The target was a four-helix bundle copper-binding protein from Rikenellaceae.

Target sequence: MIMEDNILSLLNSIYECQSACKYCFNACLEEERIDMMRRCIKRTVECAEICEHTASSLAYTGDFTHEVLSICIKACEECAAECRKHNHLHCMECAKSCSECAEACHDYMDEYRKIA

Starting antibody Fv, numbered sequentially along each chain: VH: EVQLVESGPALVKPTQTLTLTCSFSGFSLDEGGNAESWIRQPPGKALEWLALIEAGDSKDYITYSSSLKTRLTISKDTSKSQVVLTMTNMDPVDTATYYCARLGWDPELDAFGFDLWGRGTLVTVSS VL: QPVLTQPPSASGTPGQRVTISCSGSSSNFGRLDVSWYQQVPGTAPKLLIYGNSKRPSGVPDRFSGSKSATSASLAISGLQSEDEADYYCAAHGGLYRGGYVFGGGTKLTVL

A model of the two together, with the target as the first chain:
Amino acid sequence: MIMEDNILSLLNSIYECQSACKYCFNACLEEERIDMMRRCIKRTVECAEICEHTASSLAYTGDFTHEVLSICIKACEECAAECRKHNHLHCMECAKSCSECAEACHDYMDEYRKIA
Amino acid sequence: EVQLVESGPALVKPTQTLTLTCSFSGFSLDEGGNAESWIRQPPGKALEWLALIEAGDSKDYITYSSSLKTRLTISKDTSKSQVVLTMTNMDPVDTATYYCARLGWDPELDAFGFDLWGRGTLVTVSS
Amino acid sequence: QPVLTQPPSASGTPGQRVTISCSGSSSNFGRLDVSWYQQVPGTAPKLLIYGNSKRPSGVPDRFSGSKSATSASLAISGLQSEDEADYYCAAHGGLYRGGYVFGGGTKLTVL
């Protein structure tokens, strides 16, 4: 299947962020001090769900895709900020993936605005 | 003072299992912010990453090189300040200097790097 | 896993600027975070650059890094004889994707 290169690149970034969030979510649940990780757990699971919805909206060219992309950016940025507070590699990896996804969403929205 | 020192046999026969130990001082294995890795370098050749381990509260988080994962086991022993690598079914092509390294990260840049290395230990695989 | 390709050698004279390239085989290379290592023969590698362009404390500012969608570069300005070493780029795919890959290395000769 061939999709537009910019949509495919964005979808790949969103899927990688979703995967990193789910991995980090599971890793946080395995910590003995799970009470220290509560906010990170909430941010990662919510970010993963929003990423999934955003990928779906892009794939079927949903009427609310720009609003969904704006929400995805906010969720990824807040997830990254929360993950950076925790000195664990899986949190740092998640922060990286979320920051890159937010940048990819920003870039896509800027390019879409030029076309519209 | 933070240091990493590799130890293990200098000579291993083909098919044997190699066990390498990385001993460290100046930081704790059970603290967050430390992930340790094994990296090897055959004589005159490039660096090759083998494995990474991060200590967790209830379990360790481990990643292996995909091409070697069936032969590798990495573990931490926090009571001894040690990280241990085991590699099964050694072959002459596995002759290399084996390094222990620390993976550091910079949360402001979301960036990573091996910022501390041991001196390396040469392992020769020969009959 | 990306394959990182470096020229096998590079050379320059003292005072010159030398650039060592690192290109990735994967379409997502632009997302990868590149680090650079110096290895003087007979010694362990030393971190020179991480995050594509950041120098750790103690690394002279004549070493610099840059990154594009398809390649990364290490530049050494004001080349000195002690810069003669092997240089490696590296990139990583994270815990959930399996770790690190190193480039093949570039032997820098100072003429």

All structures and binding effects were predicted by computer, and none was measured.

## Step 1: VH W105->F

VH W105, in CDR-H3, hydrogen-bonded to target N87 and lay against N87, H88, L89 and M92. When introduced into the starting design, W105->F was predicted to impair binding, and it was dropped. The variant could not be placed reliably on the target. Phenylalanine is smaller and lacks the indole NH, so it probably could not supply the same packing and hydrogen bond.

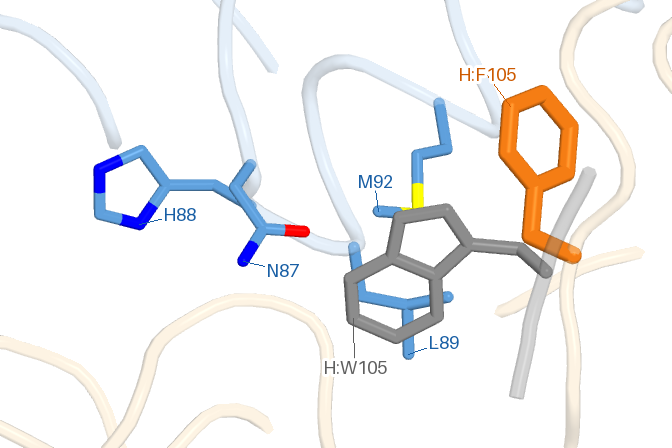
VH W105->F beside target N87, H88, L89 and M92, with the old side chain gray, the new one orange and target residues blue. Each close-up shows one of several predicted models, with close polar atoms joined by dashes; the text follows the consensus of the predictions, so the two can differ.

## Step 2: VH E54->R

VH E54, in CDR-H2, touched target H88 and L89 and hydrogen-bonded to H90 and the L89 backbone. In the model, E54->R appeared highly detrimental to binding and was rejected. No dependable binding arrangement emerged. A carboxylate can accept a hydrogen bond from a backbone NH, whereas the bulkier, positive arginine is a donor and probably fitted this site poorly.

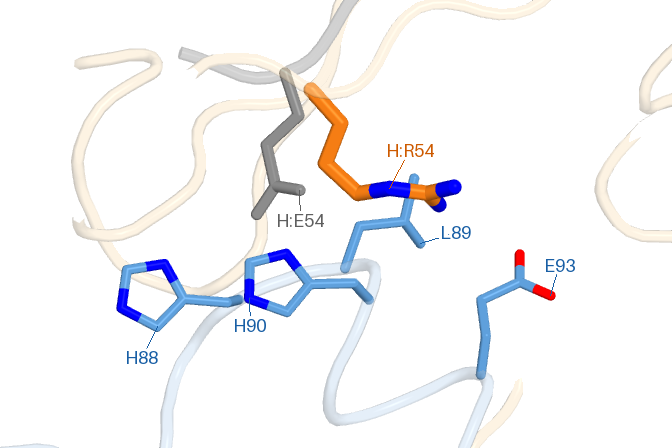
VH E54->R, overlaid on the earlier design's pose, near target H88, L89, H90 and E93.

## Step 3: VH Y61->R

VH Y61, in CDR-H2, rested on target A27 and hydrogen-bonded to its backbone. For predicted binding, Y61->R was harmful, so the starting design was retained. The variant's position on the target was uncertain. A flexible, charged side chain may have been a poor substitute for a flat ring covering a small nonpolar residue.

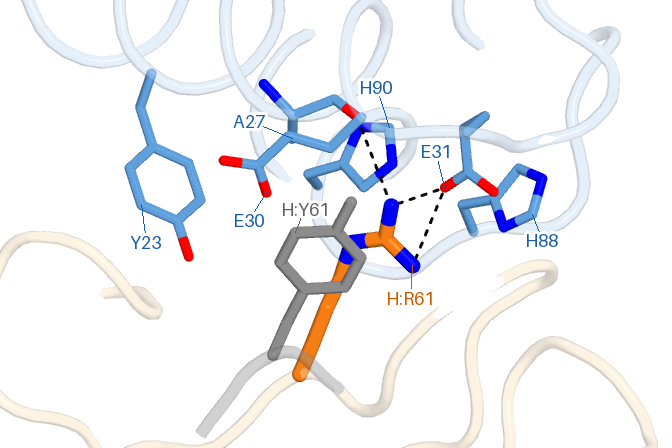
VH Y61->R among target Y23, A27, E30, E31, H88 and H90.

## Step 4: VH G56->N/F112->L

VH G56, in CDR-H2, had no consistent target contact, while F112, in CDR-H3, lay across target L89, M92, E93 and K96. The predicted affinity with G56->N/F112->L trailed that of the working design, and neither change was kept. The complex could not be modeled with confidence. Leucine may have covered this broad patch less well, or losing glycine may have strained its loop.

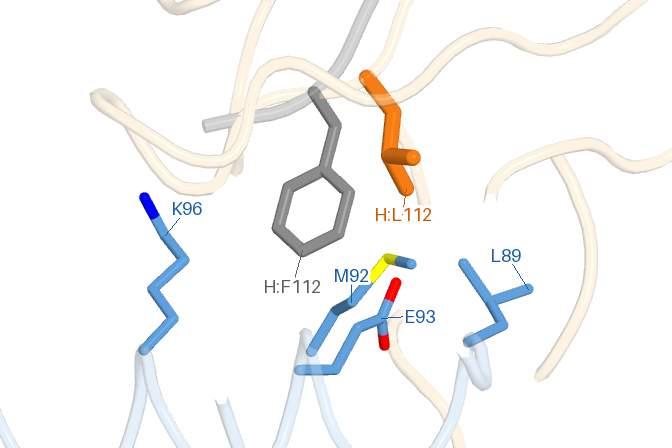
VH F112->L against target L89, M92, E93 and K96.

## Step 5: VH D57->S/VL D33->K

VH D57, in CDR-H2, pressed against target E31 and E32, close to the negative charge of E31. VL D33, in CDR-L1, touched target K96. When D57->S/D33->K was modeled, the complex was greatly stabilized, and this variant became the working design.

VH S57 only grazed E31, and VL K33 made no lasting contact. VL H92 gained contact with target E93, while VH L103 left target L89. Relief of repulsion between VH D57 and the acidic target loop was a plausible cause, although the paired changes prevented firm attribution.

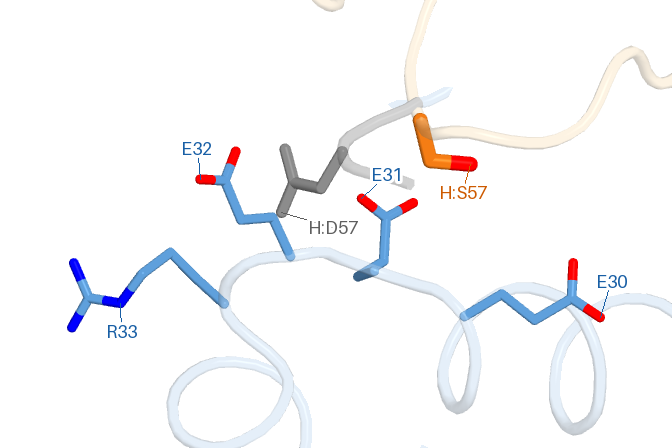
VH D57->S near target E30, E31, E32 and R33.

## Step 6: VH P107->L/VL Y96->E

VH P107, in CDR-H3, contacted target R84 and M92, and VL Y96, in CDR-L3, contacted target S19 and Y23. Together, P107->L/Y96->E made the antibody a weaker predicted binder and were discarded. VH L107 reached only M92, and VL E96 merely brushed target E16. Lost aromatic packing, an acid near E16 or the loss of proline's rigidity could each have contributed.

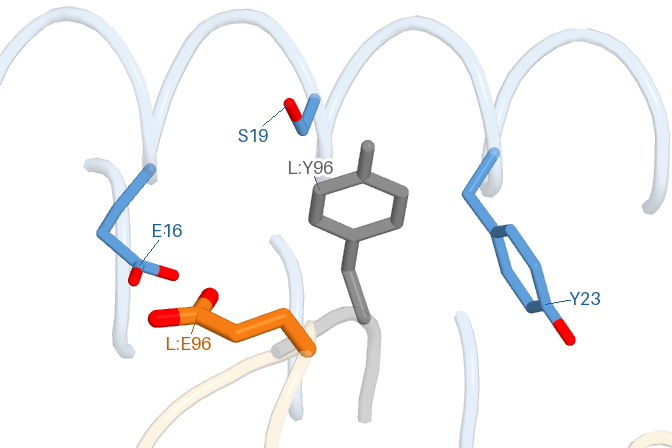
VL Y96->E near target E16, S19 and Y23.

## Step 7: VH W105->F

In the working design, VH W105 hydrogen-bonded to target N87 and packed against N87, L89 and M92. Introduced into this background, W105->F severely impaired predicted binding and was not adopted. F105 retained only M92, and the bond between VH E54 and target H90 also disappeared. This single change suggested that tryptophan anchored the surrounding interface in a way a smaller aromatic ring did not.

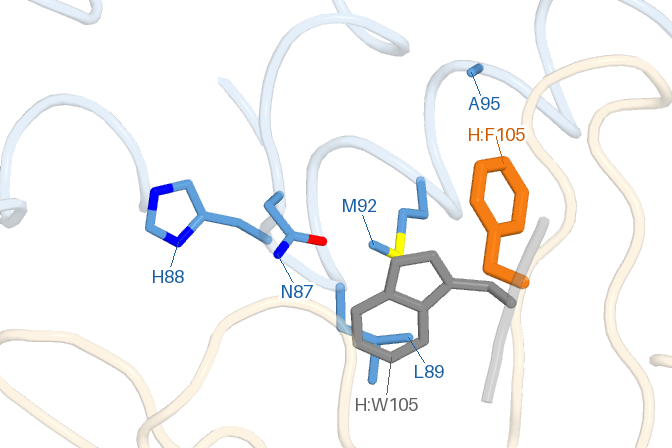
VH W105->F with target N87, H88, L89, M92 and A95.

## Step 8: VH E54->D

VH E54 touched target L89 and hydrogen-bonded to its backbone and to H90. E54->D appeared essentially inconsequential for predicted binding, and the working design kept glutamate. The shorter acid preserved the L89 interactions but missed H90, while VH S58 gained hydrogen bonds to target E31. Alongside the arginine result, this suggested that a carboxylate at the L89 backbone mattered more than its exact reach.

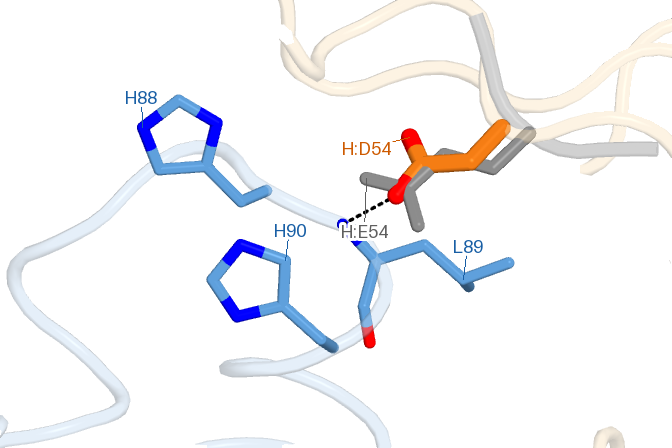
VH E54->D beside target H88, L89 and H90.

## Step 9: VH G33->H/VL Y96->I

VH G33, in CDR-H1, formed a backbone-to-backbone hydrogen bond with target N87, and VL Y96 lay against target S19 and Y23. For modeled binding, G33->H/Y96->I was harmful, and both changes were set aside. VH H33 scarcely reached N87, and VL I96 contacted target E93 instead of the tyrosine's partners. A side chain at VH 33 may have hindered close backbone approach, but the lost tyrosine packing was an equally possible cause.

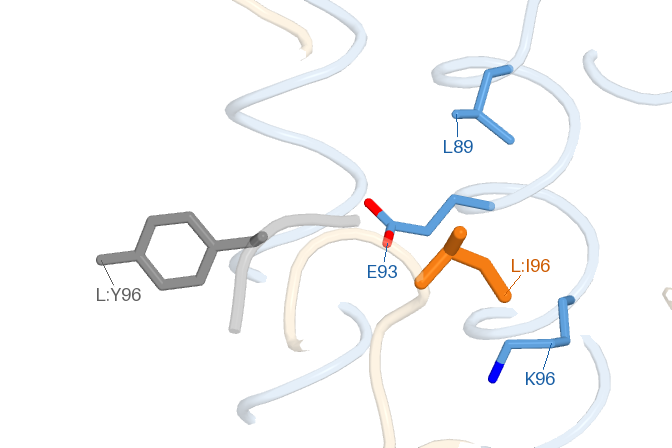
VL Y96->I near target L89, E93 and K96, with the old binder overlaid on the new pose.

## Step 10: VH G33->L/E54->A

VH G33 bonded to the target N87 backbone, and VH E54 to target H90 and the L89 backbone. The computed affinity with G33->L/E54->A fell far below that of the working design, which was retained. No reliable pose was obtained. Alanine removed the carboxylate and leucine added bulk in place of glycine, so either or both may have disrupted recognition of this target segment.

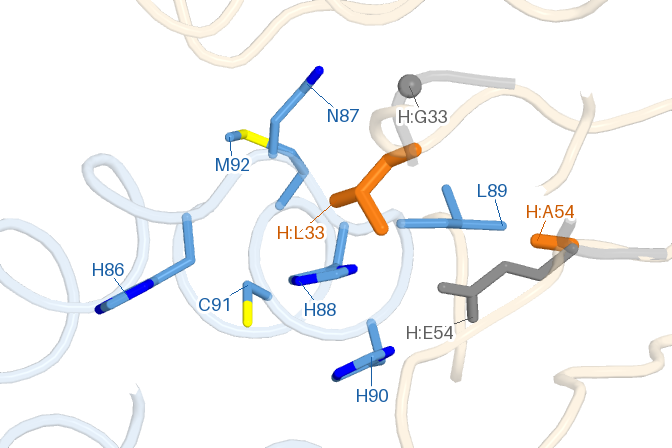
VH G33->L/E54->A, overlaid on the earlier design's pose, along target H86 to M92.

## Step 11: VH S58->K/VL L32->R

VH S58, in CDR-H2, and VL L32, in CDR-L1, made only marginal contact with target E30 and E100, respectively. When S58->K/L32->R was modeled, the complex was stabilized, and both changes were carried forward.

VH K58 packed against E30, and VL R32 formed a salt bridge with target E16, though it also approached the positive target K96. VH S57 gained a hydrogen bond to the target E32 backbone. Both new side chains brought positive charge to acidic surface, which probably explained the gain, but their shares were unresolved.

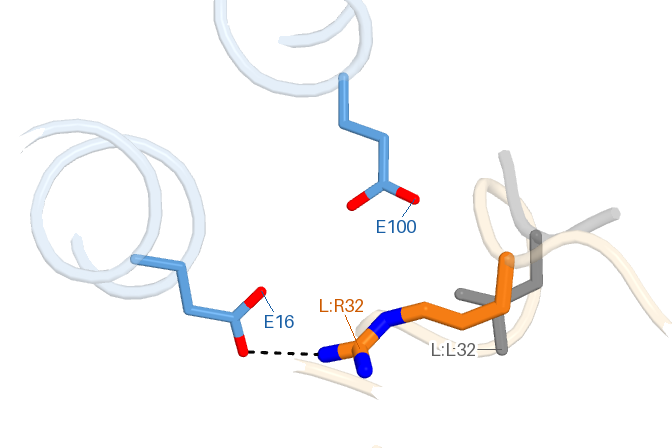
VL L32->R near target E16 and E100.

## Step 12: VL K33->D

VL K33 had no persistent target contact. K33->D, which restored the starting residue, made the antibody a better predicted binder and entered the working design.

D33 touched target K96 only lightly, but VL R31 gained a salt bridge to target E103 and a backbone hydrogen bond to K96, and VL R32 no longer crowded the charge of K96. Replacing a positive charge with a negative one near that lysine may have let CDR-L1 settle more favorably. The result also pointed to VH D57->S as the useful change in step 5, although the background had since changed.

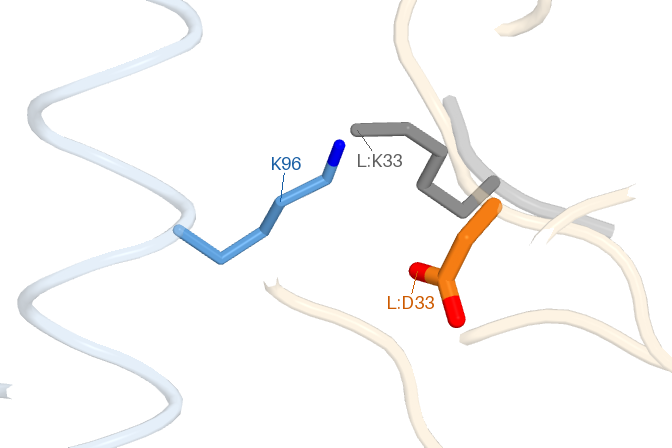
VL K33->D near target K96.

## Step 13: VH S57->D/W105->H

VH S57 hydrogen-bonded to target E31 and the E32 backbone, while VH W105 bonded to target N87 and covered H88, L89 and M92. When introduced together, S57->D/W105->H sharply impaired predicted binding and were rejected. The model gave no trustworthy placement. Aspartate returned negative charge to an acidic patch, and histidine, though able to donate a hydrogen bond, offered less surface than tryptophan. Either could have caused the loss.

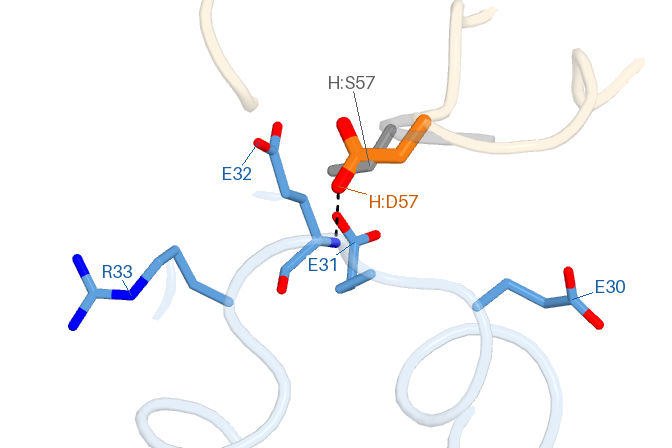
VH S57->D beside target E30, E31, E32 and R33.

## Step 14: VL N28->P/R31->L

In CDR-L1, VL N28 hydrogen-bonded to target S13. VL R31 formed salt bridges with target E103 and D107, touched E100 and A104, and bonded through its backbone to K96. N28->P/R31->L appeared strongly detrimental in the prediction and was not kept. P28 barely reached target N12, and L31 had no stable partner. Losing the salt bridges was a likely contributor, although proline may also have reshaped the loop.

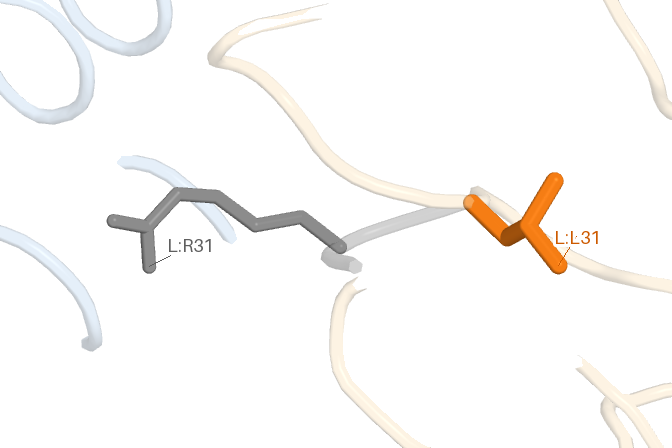
VL R31->L, with the old binder overlaid on the new pose and no target residue close enough to draw.

## Step 15: VH W105->F/VL L95->S

VH W105 engaged target N87, H88, L89 and M92. VL L95, in CDR-L3, packed against target E16, K96 and S97 and bonded to E16 through its backbone. For predicted binding, W105->F/L95->S was very harmful, and the working design stood.

VH F105 again held only M92. VL S95 hydrogen-bonded to E16 and S97 but lost the packing against E16 and K96. Because W105->F alone had been damaging, the serine's own effect could not be judged.

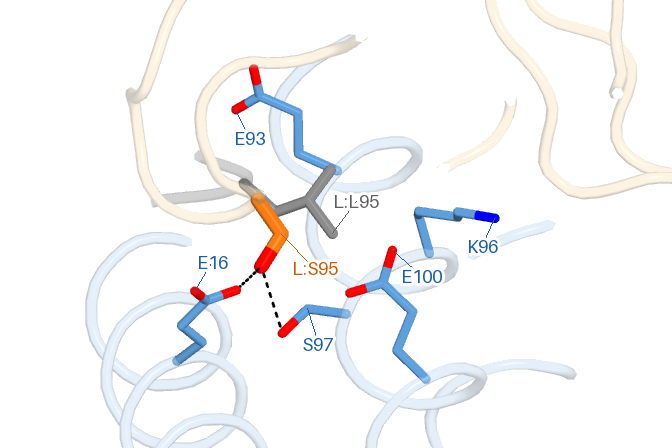
VL L95->S among target E16, E93, K96, S97 and E100.

## Step 16: VH W105->F/VL R32->Y

VH W105 bonded to target N87 and contacted H88, L89 and M92, while VL R32 formed salt bridges with target E16 and E100. The expected affinity with W105->F/R32->Y was far below that of the working design, and the pair was discarded.

VH F105 touched only M92, VL Y32 made no regular contact, and VH E54 lost target H90. Losing the salt bridges probably added to the cost of losing tryptophan, but this was not tested separately.

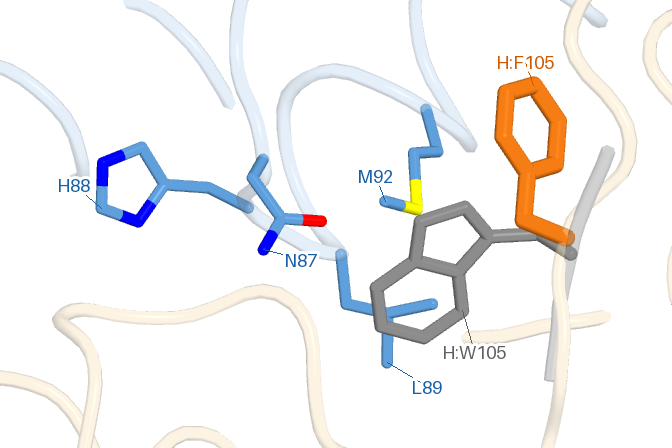
VH W105->F beside target N87, H88, L89 and M92.

## Final design and target preferences

The best design came from step 12 and differed from the start by VH D57->S/S58->K and VL L32->R. Its interface was modeled with confidence, and its predicted binding was far stronger than that of the starting design.

Final sequence: VH: EVQLVESGPALVKPTQTLTLTCSFSGFSLDEGGNAESWIRQPPGKALEWLALIEAGSKKDYITYSSSLKTRLTISKDTSKSQVVLTMTNMDPVDTATYYCARLGWDPELDAFGFDLWGRGTLVTVSS VL: QPVLTQPPSASGTPGQRVTISCSGSSSNFGRRDVSWYQQVPGTAPKLLIYGNSKRPSGVPDRFSGSKSATSASLAISGLQSEDEADYYCAAHGGLYRGGYVFGGGTKLTVL

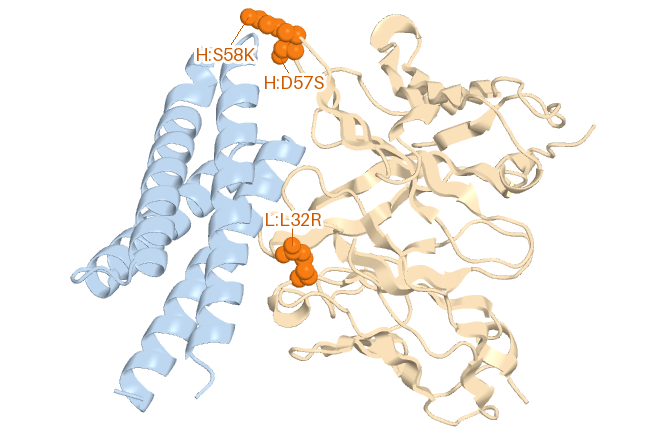
The final complex, with the target pale blue, the binder pale orange and side chains differing from the start shown as orange spheres.

The predictions favored a close fit around target N87 to M92. The clearest requirements were tryptophan at VH 105 and an acid, glutamate or aspartate, at VH 54. Tyrosine at VH 61 was preferred to arginine over target A27. VH G33, P107 and F112 and VL Y96 also seemed worth preserving, although they were changed only in pairs.

On the acidic surfaces, the predictions favored neutral or positive partners: serine at VH 57 and lysine at VH 58 beside target E30 to E32, arginine at VL 32 for target E16 and E100, and arginine at VL 31 for target E103 and D107. This evidence also came from paired changes. Near the positive target K96, the preference reversed to aspartate at VL 33. Overall, the predictions argued against like charges facing each other, smaller rings at VH 105, loss of the VH 54 carboxylate and, less certainly, bulk at VH 33.